Varying a minibinder against a Methanococcus maripaludis protein

The target is the dinitrogenase iron-molybdenum cofactor biosynthesis domain-containing protein of Methanococcus maripaludis: MKIAVPVFENKICEHFGKTALFLIFELDENYQVVNILRVQNTPCDGNGGGSPAEKLLLENPDVIIYNTMGEKRIETLKDRVKLYHTKTQDIKSALKECIDDTLKTNNK

The starting design is a helical minibinder of 88 residues: SAVEEFLERIKGMSYEEKRREVIEFVNDLHMEAVIQVALAEDKALKAAKGKGGKEANERLRRIIQELKKKYSRLKKRLLKQVDEEANQ

Predicted structure:
């Protein structure tokens, strides 16, 4: 399972659309981290500044964690990837919340 | 140590609660360590203005695997200790 986290200054980035760094936590069947991918969304990337989501979706995350996100962006993304809304800015707490939510809802 | 403080904190719990608490404690330590390593690598890359990204990713992958081994051993050790105490 791949969980994407928007990061700013050691915390969840508050506004998804302004996120410059995503960390993608890859978990095994026992929810232990087996890999981390870094996705940097910067104009220096040579592909222009595009939507932060476009670069992220190329890595095929199973879940995107967010604190706040525009309604139009939610509507665009919700059919392409699971979105997990968190009220915390603590990265560890957000990951644990997301894992627990997956355990409750995803025996599908 | 944090482990010794943790073991004291769960001392009065039931066997099943102790096993659950050990798993949660070790997974929490593992996740924290992984997050801190990933954030430290990002900080180093920013200081180097992005130079060495491939080496940084390879280093991060190697460290993540070592952390998985470390915390799997810790979890096994603490669960064994809880199981042995219950047999007394």
């Amino acid at each position: 399972m791949k969980i994407a986290v928007p990061v700013f200054e050691n915390k969840i980035c508050e506004h998804f659309g302004k996120t410059a760094l995503f960390l993608i936590f890859e978990l095994d069947e026992n929810y232990q981290v087996v890999n981390i991918l870094r996705v940097q969304n910067t104009p220096c990337d040579g592909n222009g500044g595009g939507s932060p989501a476009e670069k992220l979706l190329l890595e095929n995350p199973d879940v995107i964690i967010y604190n706040t996100m525009g309604e139009k962006r939610i509507e665009t993304l919700k059919d392409r990837v699971k979105l997990y809304h968190t009220k915390t800015q603590d990265i560890k707490s957000a990951l644990k919340e997301c894992i627990d939510d997956t355990l409750k809802t995803n025996n599908k | 140590s944090a482990v010794e403080e943790f073991l004291e904190r769960i001392k009065g719990m039931s066997y099943e609660e102790k096993r659950r608490e050990v798993i949660e404690f070790v997974n929490d330590l593992h996740m924290e360590a992984v997050i801190q390593v990933a954030l430290a690598e990002d900080k180093a890359l920013k200081a180097a203005k992005g130079k060495g990204g491939k080496e940084a990713n390879e280093r991060l992958r190697r460290i993540i695997q070592e952390l998985k081994k470390k915390y799997s051993r810790l979890k096994k050790r603490l669960l064994k200790q809880v199981d042995e105490e219950a047999n007394q």

The site spans target strands bearing Leu21, Phe25, Val34, Ile36 and Arg38, their neighbouring loops, and a helix bearing Ile91, Lys92, Leu95 and Lys96. The binder's second helix lies across this surface, with Met31, Val34, Ile35, Ala38 and Leu39 flanked by acidic residues. Its third helix follows the target's Val33 to Ile36 segment. All structures and binding outcomes described here are computed by a model, not measured. Each candidate is made from the best design so far and compared with it.

The first candidate carries Val34Leu in the binder's second helix and is predicted to bind about as well as the start. Valine touches target Phe25, Val33 and Ile36, whereas leucine keeps only Val33. New hydrogen bonds from binder Asn27 and Lys75 to target Gln32 may offset the loss. Valine stays.

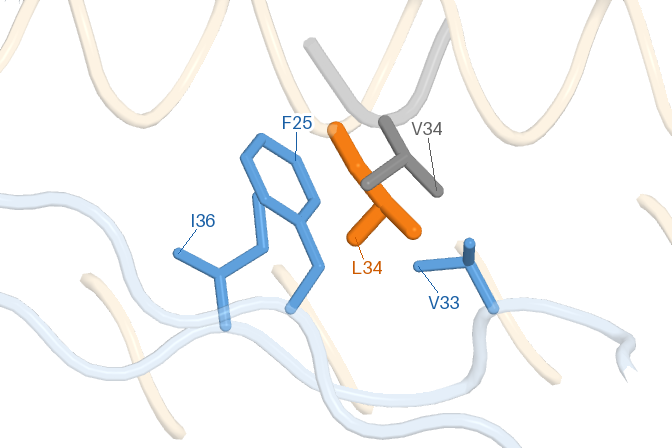
Val34Leu, with the old side chain in gray, the new one in orange, and target Phe25, Val33 and Ile36 in blue. In every panel, a dashed line is a polar contact in that particular model; a bond that most other predictions lack is treated as absent in the text.

Asp28Gln, earlier in the same helix, leaves computed binding about level. The neutral amide gives up aspartate's salt bridges to target Lys92 and Lys96 and only grazes them. Binder Glu24 now pairs with Lys96, which suggests that a nearby acid can stand in. The mutation is not kept.

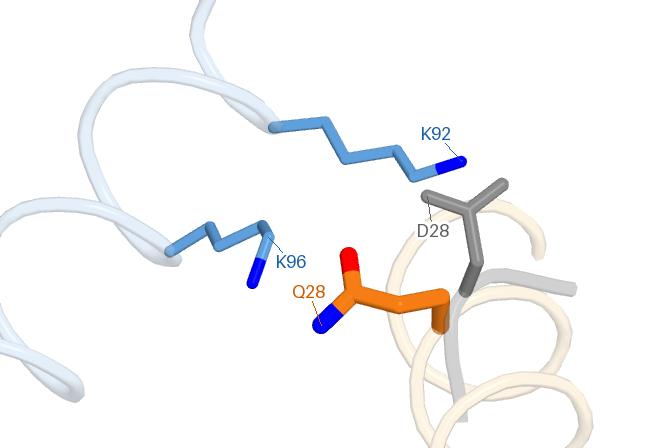
Asp28Gln beside target Lys92 and Lys96.

Ala38Ile, also in the second helix, is expected to reduce affinity sharply. Alanine rests against target Ile36, and isoleucine reaches Leu23 and Phe25 as well. However, binder Val34 loses target Phe25, Ile35 loses target Leu95, and Leu45 loses target Arg38. The larger, branched side chain probably props the helix away from the surface, so alanine is retained.

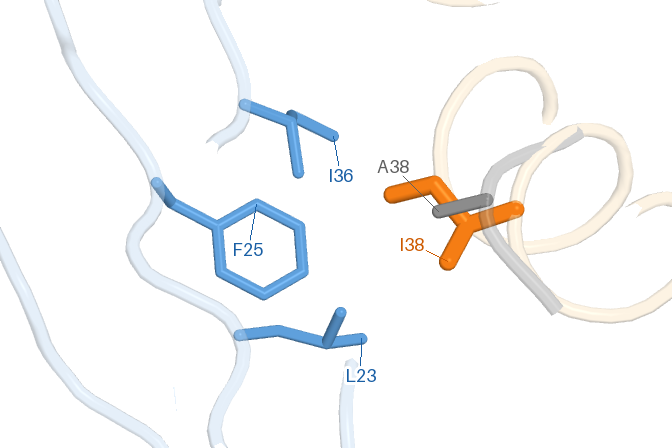
Ala38Ile with target Leu23, Phe25 and Ile36.

With Gly53Glu in the third helix, computed binding goes up. Glycine has no lasting contact with the target, while glutamate forms a salt bridge to target Arg38. This pairing, perhaps helped by glutamate's greater preference for helices, seems to outweigh the lost contacts of binder Leu45 with Arg38 and of binder Lys68 with target Asp28. This candidate becomes the best design so far.

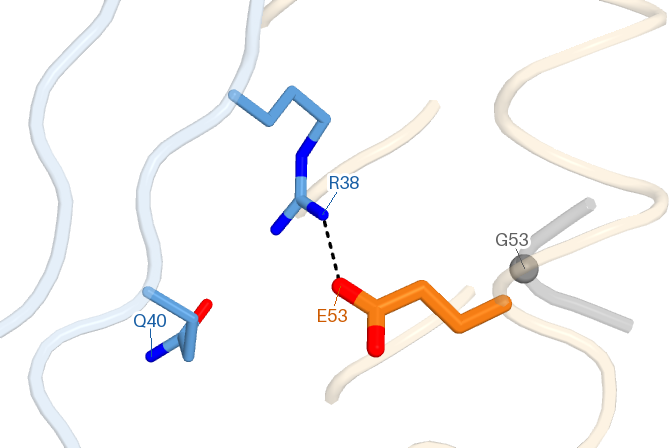
Gly53Glu near target Arg38 and Gln40.

Lys75Leu, far along the third helix, makes no appreciable difference to predicted affinity and is set aside. Both side chains merely brush target Gln32, so the added hydrophobic surface apparently has little to cover.

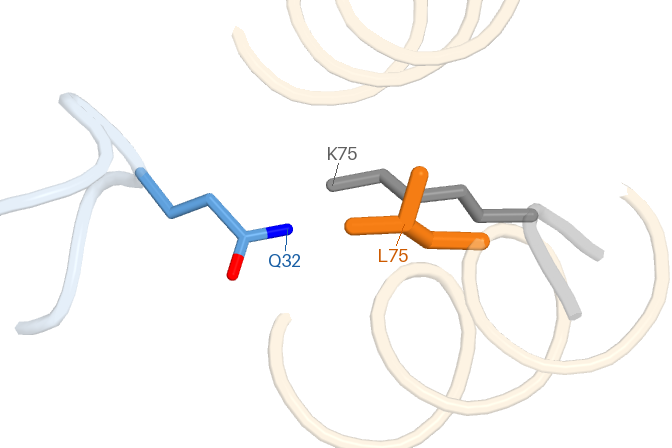
Lys75Leu and target Gln32.

The candidate with Lys68Thr, in the same helix, is expected to be a comparable binder. Lysine lies against target Val34, but the shorter threonine scarcely reaches it or Val33. Binder Gln65 loses its hydrogen bond to the backbone of target Val34, while binder Ala38 gains contact with target Ile36. These shifts may cancel, and the mutation is not adopted.

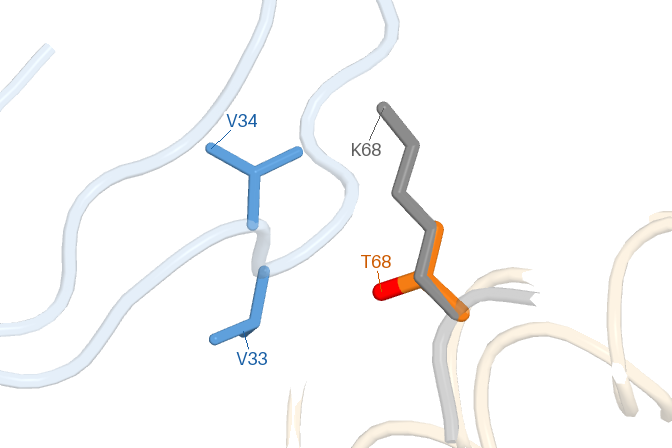
Lys68Thr alongside target Val33 and Val34.

Combining Leu39Thr in the second helix with Gln65Trp in the third gives a candidate predicted to bind worse. Threonine keeps leucine's contact with target Asn10 but not with Ile91. Tryptophan loses glutamine's hydrogen bond to the backbone of target Val34 and finds no stable partner. Either mutation could be responsible, and both are dropped.

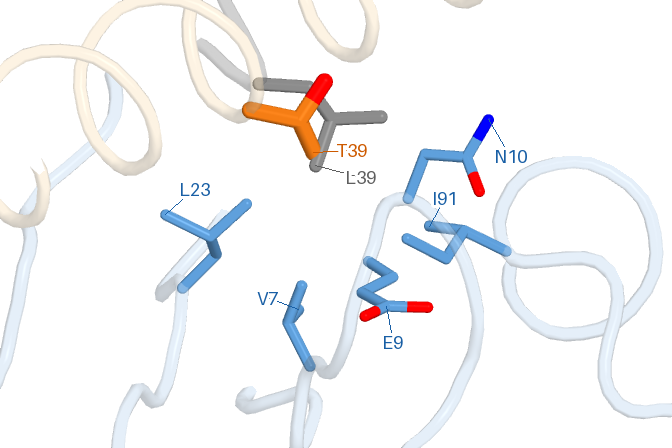
Leu39Thr among target Val7, Glu9, Asn10, Leu23 and Ile91.

Computed binding holds steady with Lys75His. Lysine's faint contact with target Gln32 disappears, and histidine makes no lasting replacement. As with leucine, the result suggests that this third-helix position contributes little. Lysine remains.

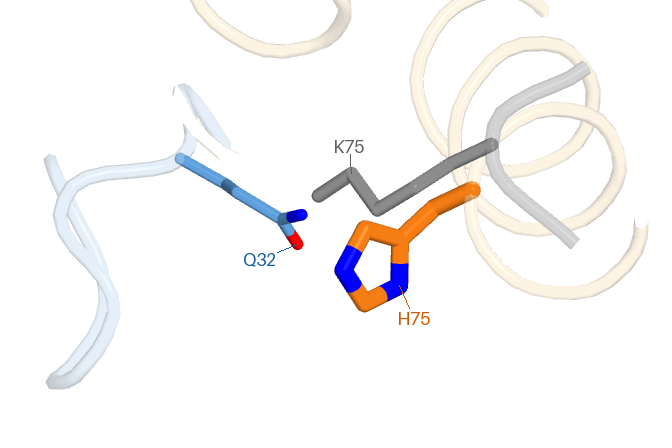
Lys75His shown with target Gln32.

Lys68Tyr is expected to enhance affinity. Tyrosine preserves the third helix's contact with target Val34, extends to Gln32 and forms a hydrogen bond to target Asp28. Binder Ala38 gains target Ile36 and binder Gln65 loses its backbone hydrogen bond, but both shifts also occur with threonine. The benefit therefore probably comes from tyrosine itself, a broad ring with a hydroxyl at its tip. The mutation joins Gly53Glu in the best design so far.

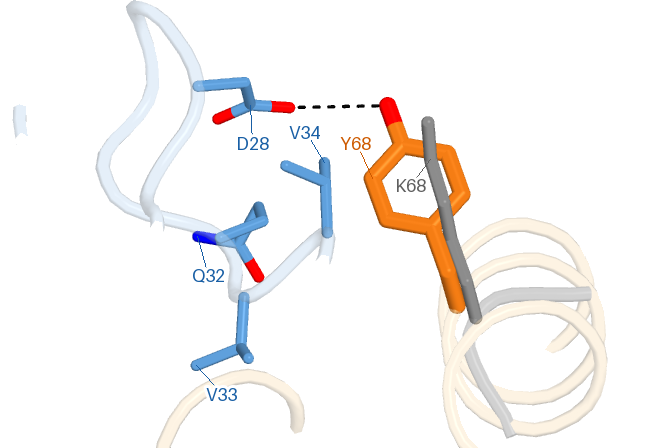
Lys68Tyr with target Asp28, Gln32, Val33 and Val34.

Back in the second helix, Leu39Ile leaves predicted affinity essentially unchanged. Isoleucine stays against target Asn10 and trades Ile91 for Glu9, while binder Asn57 gains a hydrogen bond to target Arg38. Reaching Ile91 from this position thus appears dispensable. Leucine is kept.

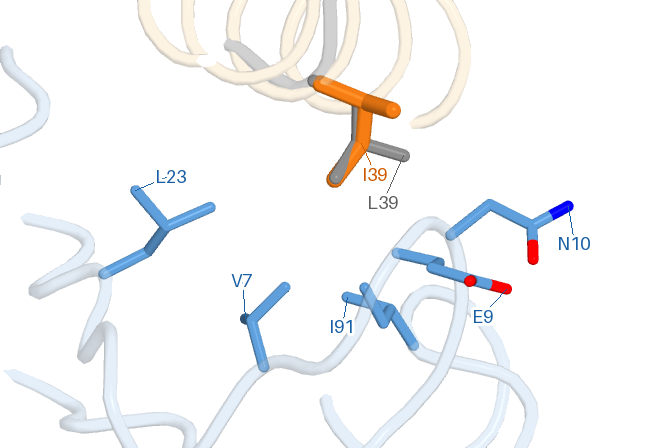
Leu39Ile amid target Val7, Glu9, Asn10, Leu23 and Ile91.

A candidate bearing both Met31Glu and Glu32Tyr in the second helix is expected to be a much weaker binder. In the best design so far, Met31 nestles among target Val33, Lys92 and Leu95, and Glu32 pairs with Lys92. Glutamate at 31 retains only Lys92, which tyrosine at 32 hardly reaches. The salt bridge from binder Asp28 to target Lys96 also goes. Lost hydrophobic contact and lost charge pairing are both plausible causes, but they cannot be separated here. Neither mutation is kept.

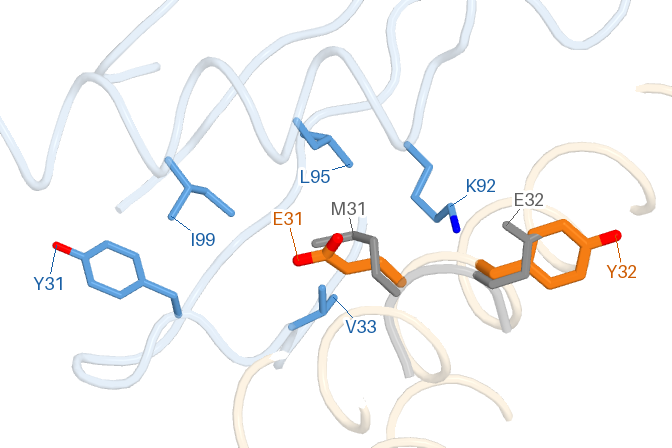
Met31Glu and Glu32Tyr facing target Tyr31, Val33, Lys92, Leu95 and Ile99.

Lys49Gly in a binder loop, together with Lys69Ala in the third helix, has little effect on computed binding. Neither position engages the target consistently before or after mutation, which probably explains the indifference. Both lysines stay.

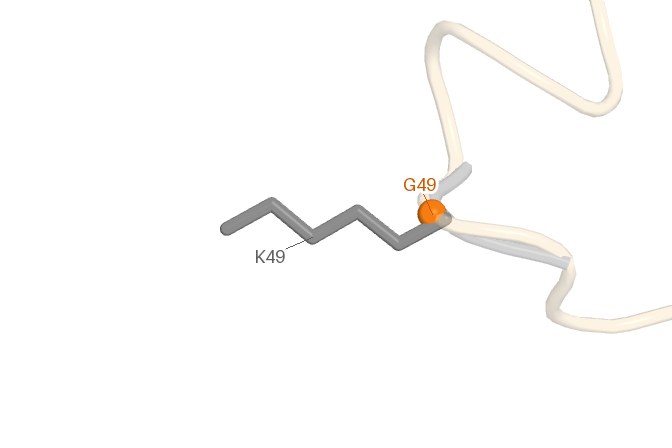
Lys49Gly, with no target residue near enough to be drawn.

Computed binding goes down steeply with Leu60Asp in the third helix. Leucine at this stage leans on target Arg38, and aspartate turns that contact into a salt bridge. Binder Ala38 and Glu41 also engage the arginine, but binder Val34 and Ala38 lose target Ile36, and Met31 loses target Val33. A charge beside this hydrophobic patch may be costly to strip of water and may disturb the seating of the helices. The mutation is discarded.

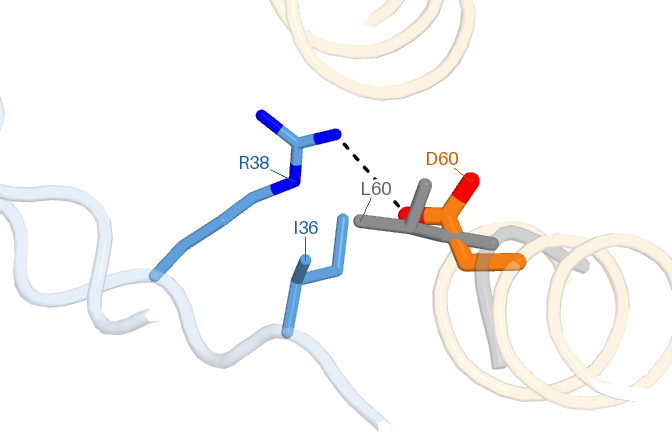
Leu60Asp next to target Ile36 and Arg38.

The second-helix pair Val34Ile and Leu39Asn is predicted to bind far worse. Isoleucine adds target Phe25 to valine's contacts with Val33 and Ile36, and asparagine forms a hydrogen bond to target Asn10 while leaving Ile91. Meanwhile, binder Ile35 loses target Leu95 and binder Ala38 loses target Ile36. Crowding at 34 or polarity at 39 could be at fault, although neither is tested alone. The pair is not carried forward.

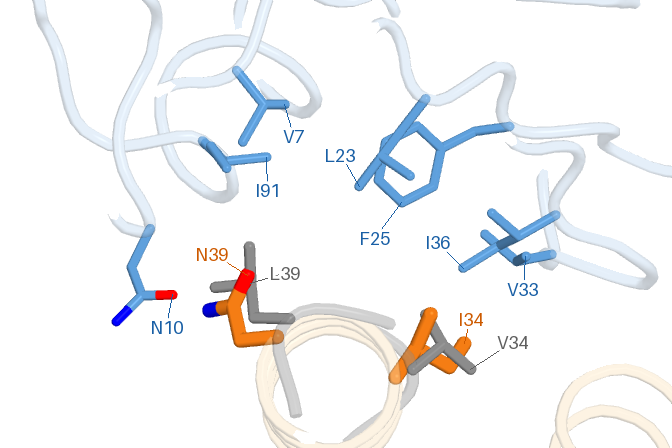
Val34Ile and Leu39Asn with target residues including Asn10, Phe25, Val33, Ile36 and Ile91.

Arg61His, in the third helix, is expected to leave affinity much as it is. Arginine only skims target Asn35, whereas histidine forms a hydrogen bond to it, and binder Gln65 regains its bond to the backbone of target Val34. Such bonds may simply replace others made with water. Arginine is retained.

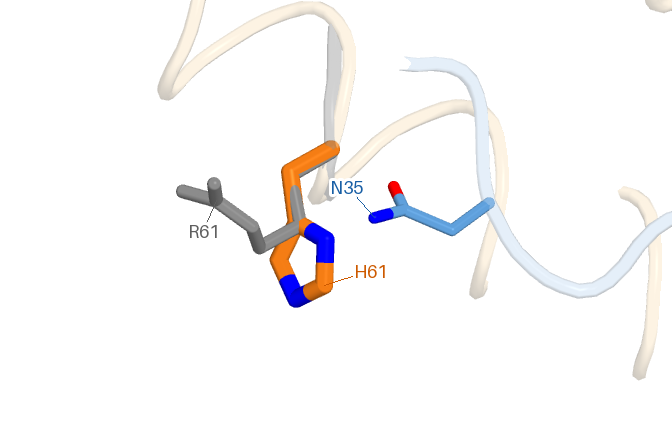
Arg61His beside target Asn35.

Ile35Val in the second helix and Glu53Asn in the third together give a candidate expected to be a stronger binder. Valine keeps isoleucine's contacts with target Phe25, Ile91 and Lys92 but falls short of Leu95. Asparagine replaces the salt bridge to target Arg38 with hydrogen bonds to its side chain and backbone, and also touches Gln40. Nearby, the backbone of binder Gly50 bonds to target Gln40, binder Asn57 meets target Leu37, and binder Asp42 settles against Arg38. A closer fit around the arginine may explain the gain, though neither mutation can be credited alone. Both enter the best design so far.

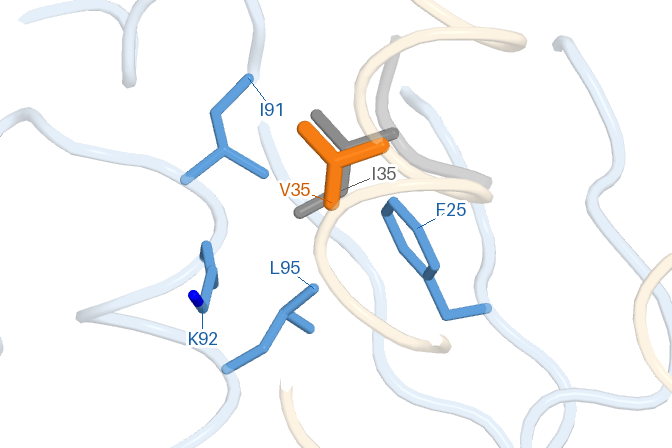
Ile35Val among target Phe25, Ile91, Lys92 and Leu95.

Asp42Glu, in the second helix, is expected to reduce affinity. Aspartate touches target Leu21 and forms a salt bridge with Arg38, while glutamate keeps only Leu21. Since the charge is unchanged, the extra methylene group probably carries the carboxylate out of position. Aspartate stays.

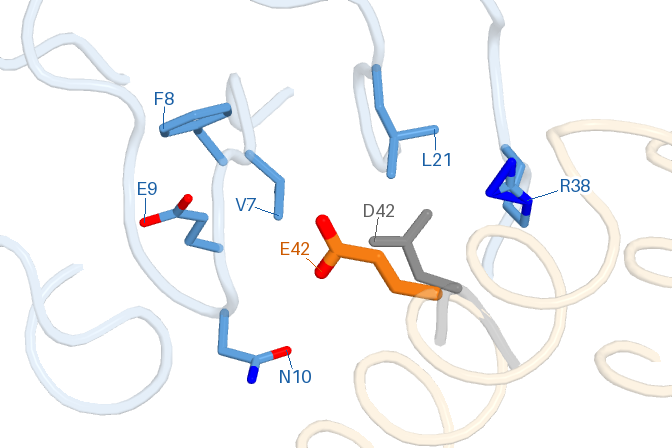
Asp42Glu with target Leu21, Arg38 and the Val7 to Asn10 segment.

The Ile64Ala candidate is predicted to bind about equally well. From the third helix, isoleucine spans target Val33 through Ile36, whereas alanine reaches only Asn35 and Ile36. The neighbours seem to compensate: binder Val34 gains target Phe25, Leu60 gains target Ile36, and Ala38 shifts from target Ile36 to Leu23. The mutation is not adopted.

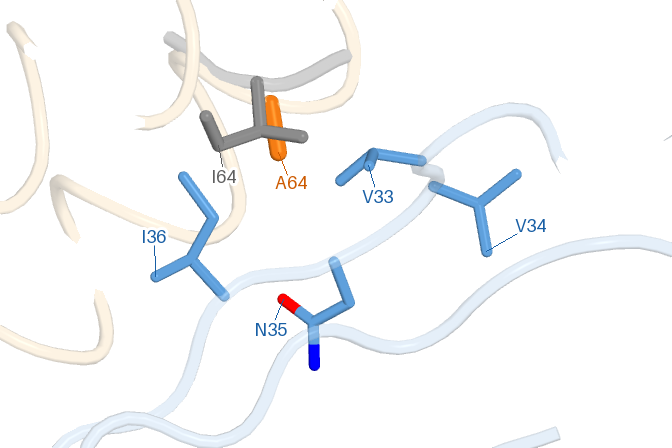
Ile64Ala along target Val33, Val34, Asn35 and Ile36.

With Val34Trp in the binder's second helix, computed binding falls greatly. Valine fits against target Val33 and Ile36, but the tryptophan candidate cannot be placed reliably on the target, so it has no contacts to interpret. Because leucine is tolerated here, the indole ring is probably too large. Valine remains.

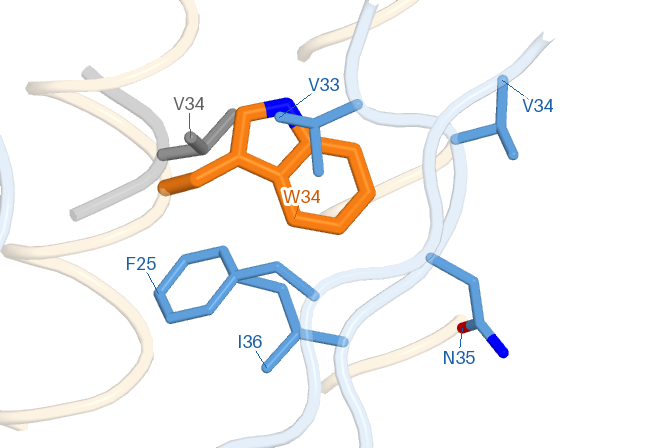
Val34Trp with target Phe25 and the Val33 to Ile36 segment.

The best design overall differs from the start by Ile35Val, Gly53Asn (by way of glutamate) and Lys68Tyr, and is predicted to bind far better, with a confidently modelled interface. Its sequence is: SAVEEFLERIKGMSYEEKRREVIEFVNDLHMEAVVQVALAEDKALKAAKGKGNKEANERLRRIIQELYKKYSRLKKRLLKQVDEEANQ

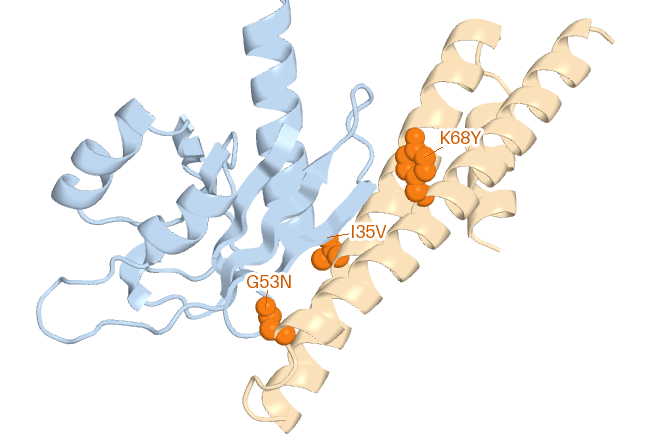
The whole final complex, with the target in pale blue, the binder in pale orange and the side chains that differ from the start as orange spheres.

For this target, the predictions favor a compact hydrophobic face on the binder's second helix. Met31, Val34, Val35 and Ala38 cover target Phe25, Val33, Ile36, Ile91 and Leu95, and position 39 accepts leucine or isoleucine. Acids flank this face. Binder Asp28 and Glu32 meet the target lysines at 92 and 96, although glutamine is tolerated at 28, and aspartate at 42 suits target Arg38 better than glutamate does.

On the third helix, the predictions favor a polar side chain at 53 that engages target Arg38, leucine at 60, and tyrosine at 68 to reach target Asp28, Gln32 and Val34. Binder positions 49, 61, 64, 69 and 75 tolerate the substitutions tried. The changes to avoid are bulk at 38, a very large ring at 34 and an acid at 60. On the less certain evidence of paired mutations, the same goes for small polar residues at 39 and for replacing Met31 and Glu32 together. Throughout, a new contact should be weighed against what its neighbours give up.